# Substitutions in a minibinder against staphylococcal single-stranded DNA-binding protein

Target, single-stranded DNA-binding protein from Staphylococcus: MLNKIVIVGRLTRNPQLAEKEGSEIASFSVATERNYNYQGQTQQAVDYIFCKAYGKIAINIAKYTKKGSLVGITGHMRSYKYEKDKQTHFMTELVVETIKFISNPNSNESSSSNQPTITDDFEGSPALQDHQLLSVTTDPQNQ

Starting minibinder, 83 residues: GFKELLRLLKYKPEEGVEYLMEEKKEFDDEAEFLMYAMFVLLFFIELNENDKELIQKVKDAFKKLGGKIFEDQIAFADSFLNQ

In silico complex, binder last:
């Protein structure tokens, strides 16, 4: 059966990386904008999509993105159920299958617009050094 | 930061929930904060799914410190624990 999602949007916060049994897991949310017409007027809406990634993709997300980064994502929706007050509730998240790193937000300085130092998909990047396996955040700069 | 939040949730759950509640001020509204809190809990459960006693302690901390504010998070943890 078909379950495929394609979005482009910006991370709302720094991605969260953790390790479980030797495999990395990343969690983040993406704000994506859409326009629609209502009675002849263009309206705007923002959708907040919670995303999860596993393995090398998770490592690369933590390495190459931060709050405000623009990304293109393909993946599938996963749902979870829970019961509250004898009613079934659902929540969903997007499981990332592919990601394109489009751009990062500008630095704090208004000077210099040097090319981002984001390298192509390159295994063994120094920014992915030994991370504490008991923590979720793996950002080498500490969050 | 988030690393400290997860460490606290694991080793000192009440301090972890207090830390999470302090992060509420970084959100524009309560609904956004509560959604973030739900995904923090989901992430924590995924990392520690084989330690149901720990997940119970974290649920109890949410209940003790937040009560009604975290009712969806508490219900989610309960649904996991009853599997």

The site lay mostly on the target's strands. Binder helix 3 ran across target A18, I25, S27, F50, K52 and Y54, while helix 5 met target Y80, Y82 and K84. All structures and binding effects here were computed, and would need confirming by experiment.

## F2I+L47E

F2I+L47E weakened predicted binding relative to the starting design. Binder F2 in helix 1 had rested against target Q16, and L47 in helix 3 against target A18. The variant could not be placed reliably, so its contacts were unknown. A carboxylate may have suited the alanine poorly, but losing the ring at position 2 could also have mattered.

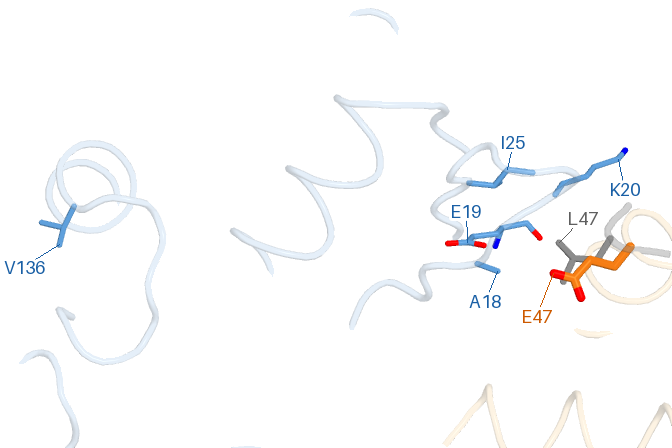
L47E near target A18, E19, K20 and I25, with the old side chain gray, the new one orange and target residues blue. The close-ups each come from a single predicted structure, whose polar contacts are dashed; only those that persist from model to model count as bonds in the text.

## Y11N+L47Y

According to the model, Y11N+L47Y decreased binding, leaving the start as the running best. Binder Y11 in helix 1 had only grazed target L134, while L47 had contacted target A18. No dependable pose emerged. Tyrosine may have fitted less well than leucine, though Y11N could have disturbed the binder's own fold.

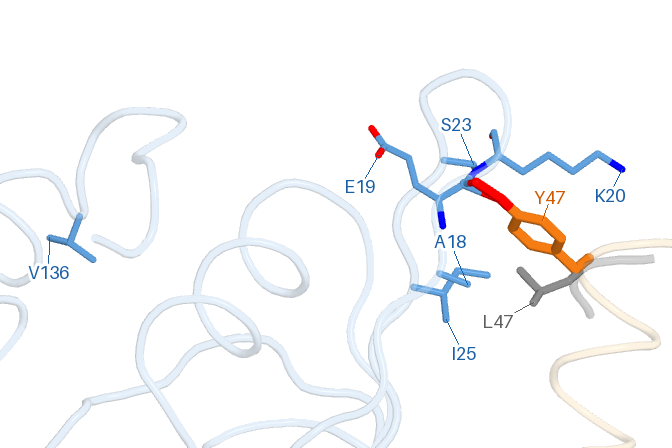
L47Y with target A18, E19, K20, S23 and I25.

## F39Q+F43V

Against the starting design, F39Q+F43V was predicted to bind better, and it became the running best. Both positions lay in helix 3. F39 had covered target F50, M91 and E93, whereas glutamine kept the F50 contact and hydrogen-bonded to target S27. F43 had spanned target A18, I25 and S27, whereas valine touched only I25.

The binder shifted, bringing its F2 onto target L17 and A18 and its L6 onto A18. In exchange, binder E46 and E49 lost their links to target K20, and L47 left target A18. Trimming the two rings plausibly let helix 1 settle closer, but neither substitution could be credited alone.

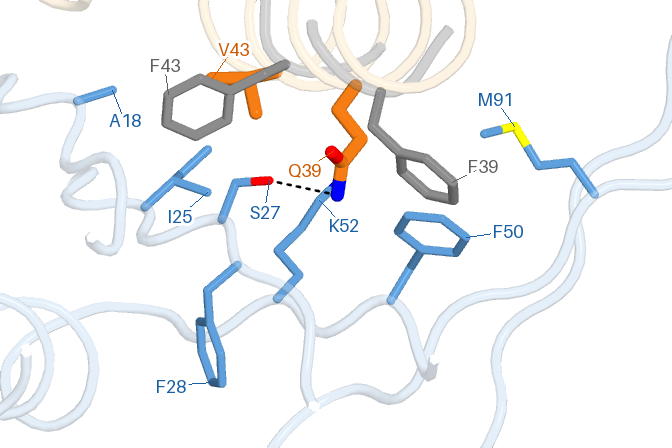
F39Q and F43V with target A18, I25, S27, F50 and M91.

## V43F+F76M

Of the running best and the V43F+F76M variant, the better predicted binder was the running best. In helix 5, M76 contacted target Y80 and Y82, as phenylalanine had. The restored F43 again reached target A18, I25 and S27, and the pose moved.

Binder E46 and L47 recovered their contacts with target K20 and A18, and Q39 bonded to the backbone of target F28. However, binder F2 and L6 lost their newly gained packing, suggesting that a large residue at 43 competed with helix 1.

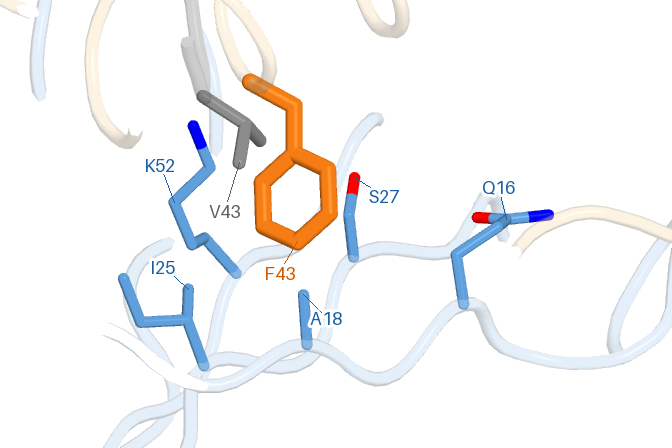
V43F with target Q16, A18, I25, S27 and K52.

## K3N+E22K

The K3N+E22K variant was compared with the running best, and its computed binding was better, so both substitutions were carried forward. In helix 1, K3 had only brushed target E19. Asparagine lay against that residue and hydrogen-bonded to the backbone of target L17 and E19, a job well suited to a short amide. Position 22 in helix 2 made no lasting contact either way, so N3 was the likelier contributor, although it was not tested alone.

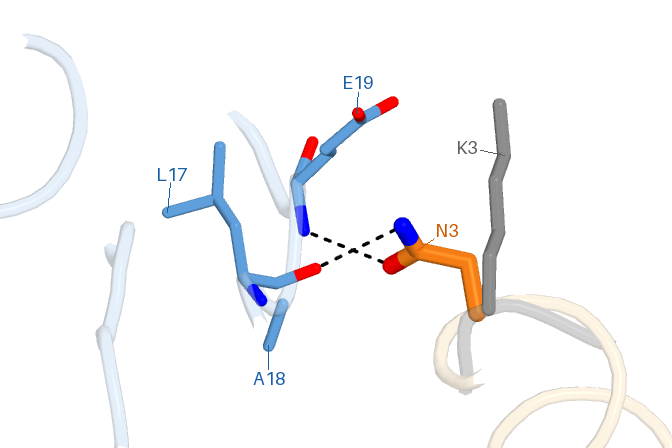
K3N with target L17, A18 and E19.

## N3K+V43F

N3K+V43F greatly weakened predicted binding. Lysine lost the backbone hydrogen bonds made by N3, while F43 spread across target A18, I25, S27 and K52. Binder E46 and E49 regained target K20, but helix 1 again lost its packing on target L17 and A18. The K20 contacts apparently made a poor substitute for a seated helix 1.

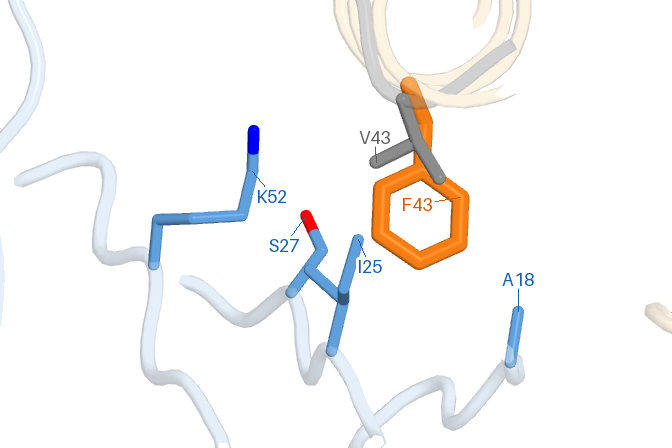
V43F with target A18, I25, S27 and K52.

## Y36H+L42E

In the model, Y36H+L42E left binding about the same, and neither helix 3 substitution was kept. Position 36 only skimmed target Q16 with either side chain. L42 had lain against target Y80 and M91. Glutamate kept the Y80 contact, added a hydrogen bond to it and formed a salt bridge with target K52, but also sat near target E93. Repulsion and the lost M91 packing may have cancelled the polar gains.

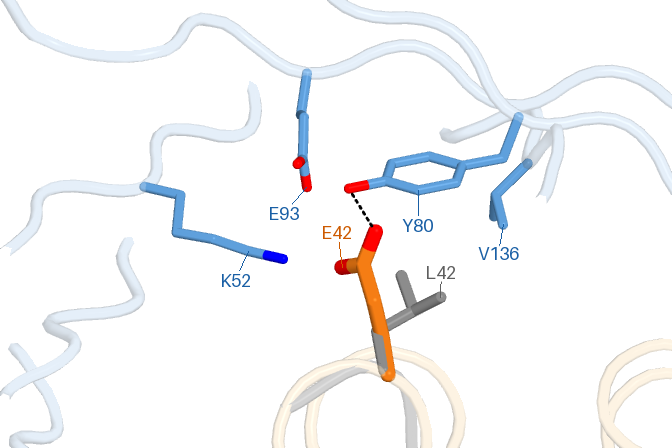
L42E with target K52, Y80 and E93, the old binder overlaid on the new pose.

## Q39F+F76Y

Relative to the running best, Q39F+F76Y came out far worse in predicted binding. F39 touched target F50 and E93 but gave up the hydrogen bond to target S27, and the binder shifted. Y76 kept the contacts with target Y80 and Y82. This pointed toward a preference for an amide at 39, without excluding a cost from the added hydroxyl at 76.

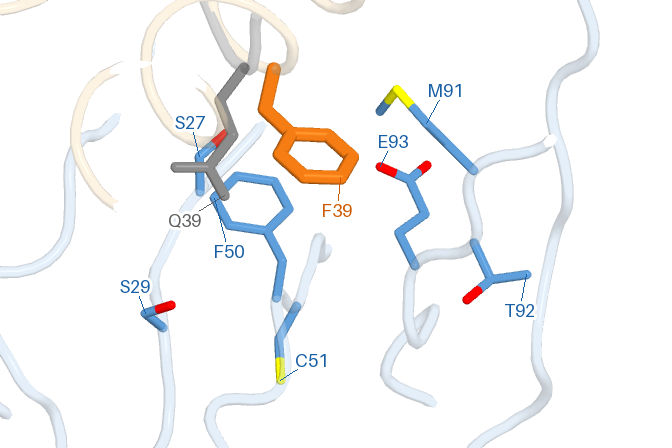
Q39F with target S27, S29, F50, M91 and E93.

## E49P+I69K

Between the running best and E49P+I69K, the model favored the variant, which became the new running best. Neither loop position 49 nor helix 5 position 69 held a persistent target contact before or after, so the contacts did not explain the gain. Proline might have stiffened the loop, but that was conjecture.

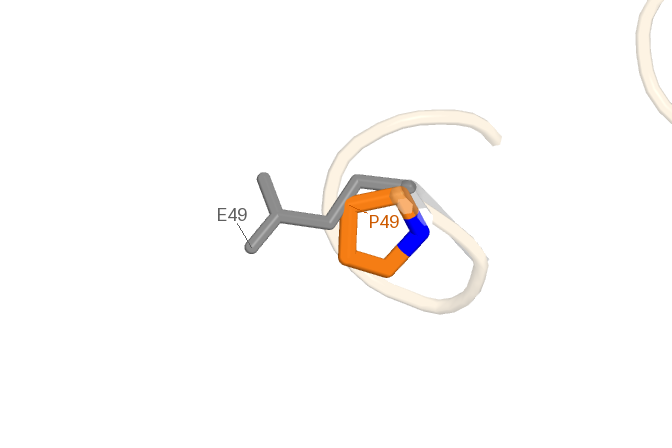
E49P, with no target residue near enough to be drawn.

## E46H+D72E

Set against the running best, E46H+D72E was predicted to bind far worse. Binder E46 had formed salt bridges with target K52 and R78 and hydrogen bonds with target Y54 and Y80, despite the nearby target E93. D72 in helix 5 had hydrogen-bonded to target Y82 and paired with target K84.

The variant had no trustworthy pose. Histidine would have removed the negative charge from the first network, and the longer glutamate might have misaligned the second.

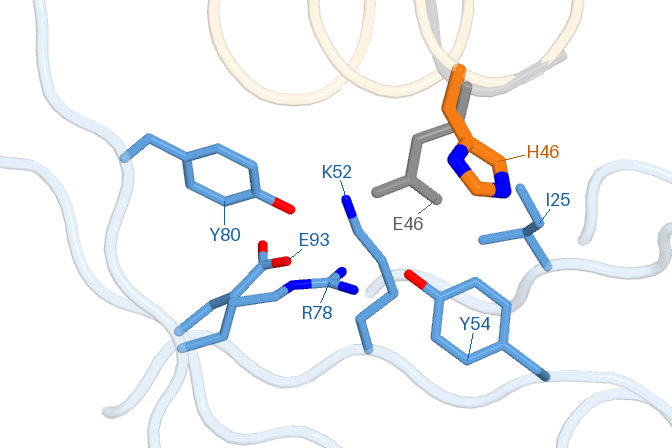
E46H overlaid on the earlier pose, with target K52, Y54, R78, Y80 and E93.

## N3F+F76R

N3F+F76R sharply reduced modelled binding, and the variant's placement was uncertain. Phenylalanine had no side-chain groups to replace the bonds from N3 to the backbone of target L17 and E19. Arginine introduced a charge where F76 had nestled against target Y80 and Y82. Either change could have been costly.

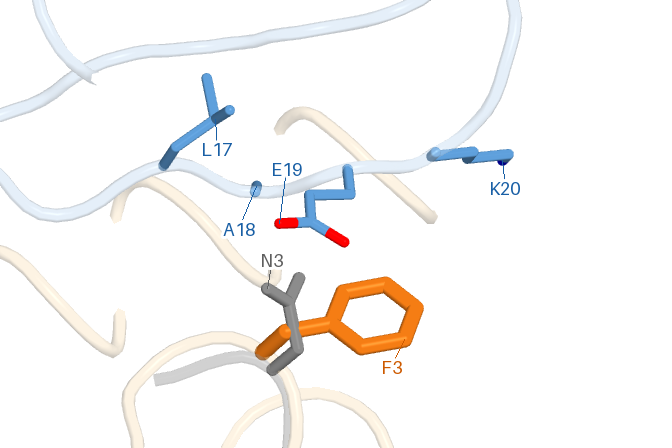
N3F overlaid on the earlier pose, with target L17, A18, E19 and K20.

## F27I+D72Y

According to the model, F27I+D72Y decreased binding. Binder loop residue 27 still leaned on target R13. Y72 stayed against target Y82 and K84 but lacked aspartate's hydrogen bond and salt bridge, suggesting that packing alone did not replace a carboxylate there.

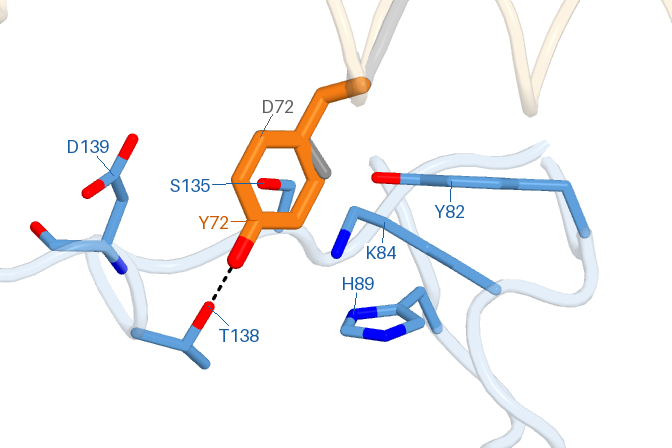
D72Y with target Y82, K84 and H89, the old binder overlaid on the new pose.

## F2V+E26H

For F2V+E26H, the prediction was far worse than for the running best. Binder F2 had covered target Q16, L17 and A18, and E26 in helix 2 had bonded through its own backbone to target R13. No reliable complex was obtained. Histidine could in principle have kept a backbone bond, so valine's shorter reach was the more obvious suspect, though the lost negative charge near R13 may have contributed.

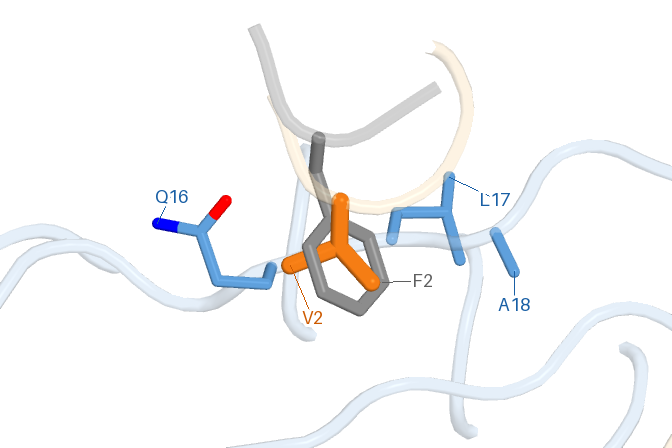
F2V overlaid on the earlier pose, with target Q16, L17 and A18.

## E26Q+E46A

Of the running best and E26Q+E46A, the running best was by far the stronger predicted binder. The model found no convincing arrangement for the variant. Glutamine preserved the size of E26 beside target R13, though not its charge. Alanine could make none of the bonds from E46 to target K52, R78, Y54 and Y80, which seemed the larger loss.

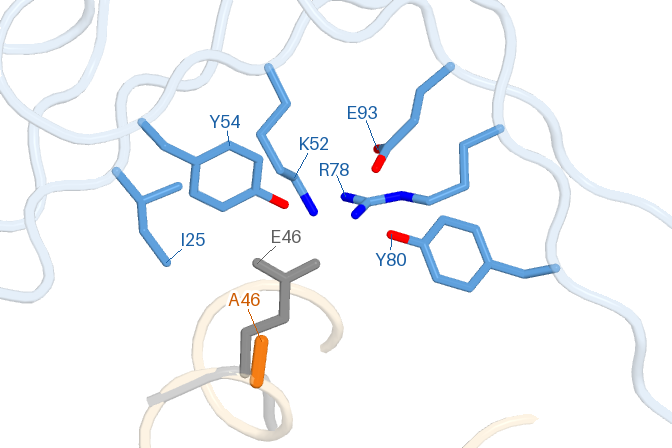
E46A overlaid on the earlier pose, with target K52, Y54, R78 and Y80.

## N3Y+F27D

N3Y+F27D was weighed against the running best, and its computed binding was far worse. Y3 lost the hold on target L17 and E19, and D27 lost the contact with target R13. Binder D28 picked up a salt bridge to that arginine, while the backbone bond from binder E26 disappeared. The new ion pair apparently did not compensate for these losses.

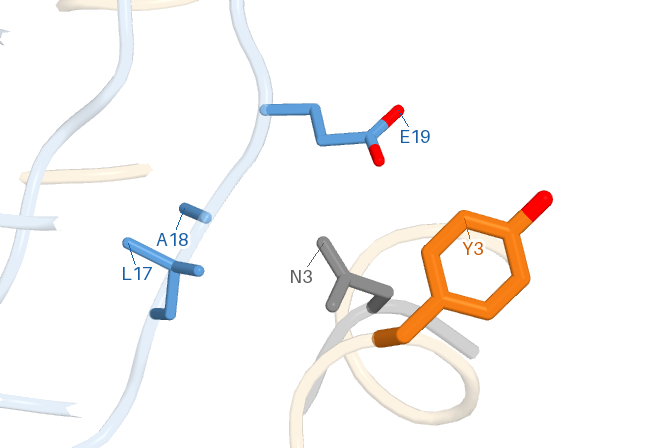
N3Y with target L17, A18 and E19.

## N3K+M35Q

N3K+M35Q weakened predicted binding. Lysine made no sustained target contact, whereas Q35 in helix 3 still touched target F50, as methionine had. The missing backbone bonds from N3 offered the simplest explanation, although a more polar neighbor for F50 may also have hurt.

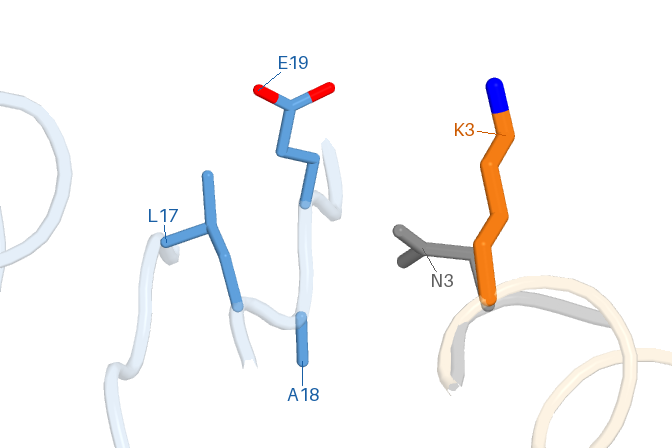
N3K with target L17, A18 and E19.

## V43W+A75R

The model indicated a large drop in binding for V43W+A75R and could not position the variant with confidence. Binder V43 had fitted against target I25, and A75 in helix 5 against target Y82 and K84. Both replacements were much bulkier and could have crowded the interface, with arginine also bringing positive charge toward K84.

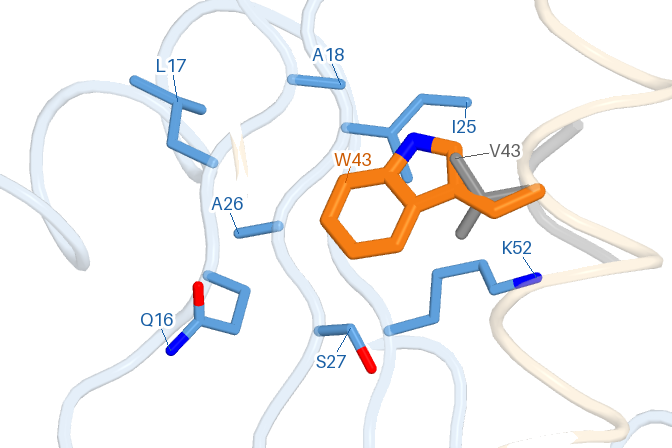
V43W with target A18, I25, S27 and K52.

## N3K+V43T

Compared with the running best, N3K+V43T was predicted to bind worse. K3 formed a salt bridge with target E19 in place of asparagine's backbone bonds. T43 kept the contact with target I25 and added a hydrogen bond to target S27. An exposed salt bridge may have been worth less than the bonds it replaced, and burying threonine's hydroxyl may have carried its own cost.

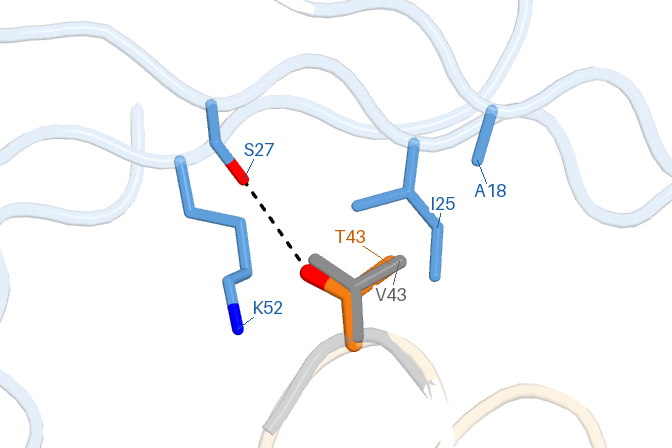
V43T with target A18, I25, S27 and K52.

## K3N+E22K+F39Q+F43V+E49P+I69K

The best design overall carried these substitutions and was predicted to bind far better than the start, with a confidently modelled interface.

Final sequence: GFNELLRLLKYKPEEGVEYLMKEKKEFDDEAEFLMYAMQVLLVFIELNPNDKELIQKVKDAFKKLGGKKFEDQIAFADSFLNQ

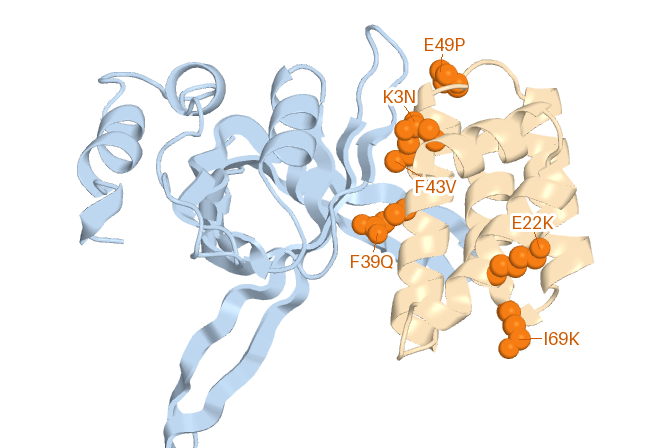
The final complex, with the target pale blue, the binder pale orange and side chains that differ from the start as orange spheres.

## What this target wanted from a binder

Substitutions always came in pairs, so preferences at single positions remained inferences. In helix 1, the predictions favored phenylalanine at 2 and leucine at 6 around target A18, with asparagine at 3 bonding to the backbone of target L17 and E19.

In helix 3, they favored an amide at 39 for target S27 and F50, a small hydrophobic residue at 43 for target I25, and glutamate at 46 for target K52, R78, Y54 and Y80. Binder M35, M38, L42 and L47 supplied the surrounding packing, while E26 and F27 held target R13. In helix 5, the favored arrangement was aspartate at 72, a small residue at 75 and phenylalanine at 76, facing target Y80, Y82 and K84 with support from binder E71 and S79.

The predictions argued against bulk at 43 or 75, lysine or aromatics at 3, smaller residues at 2, and loss of the carboxylate at 46 or 72. They also cautioned against trading an established contact for a new salt bridge, which repeatedly brought no predicted gain.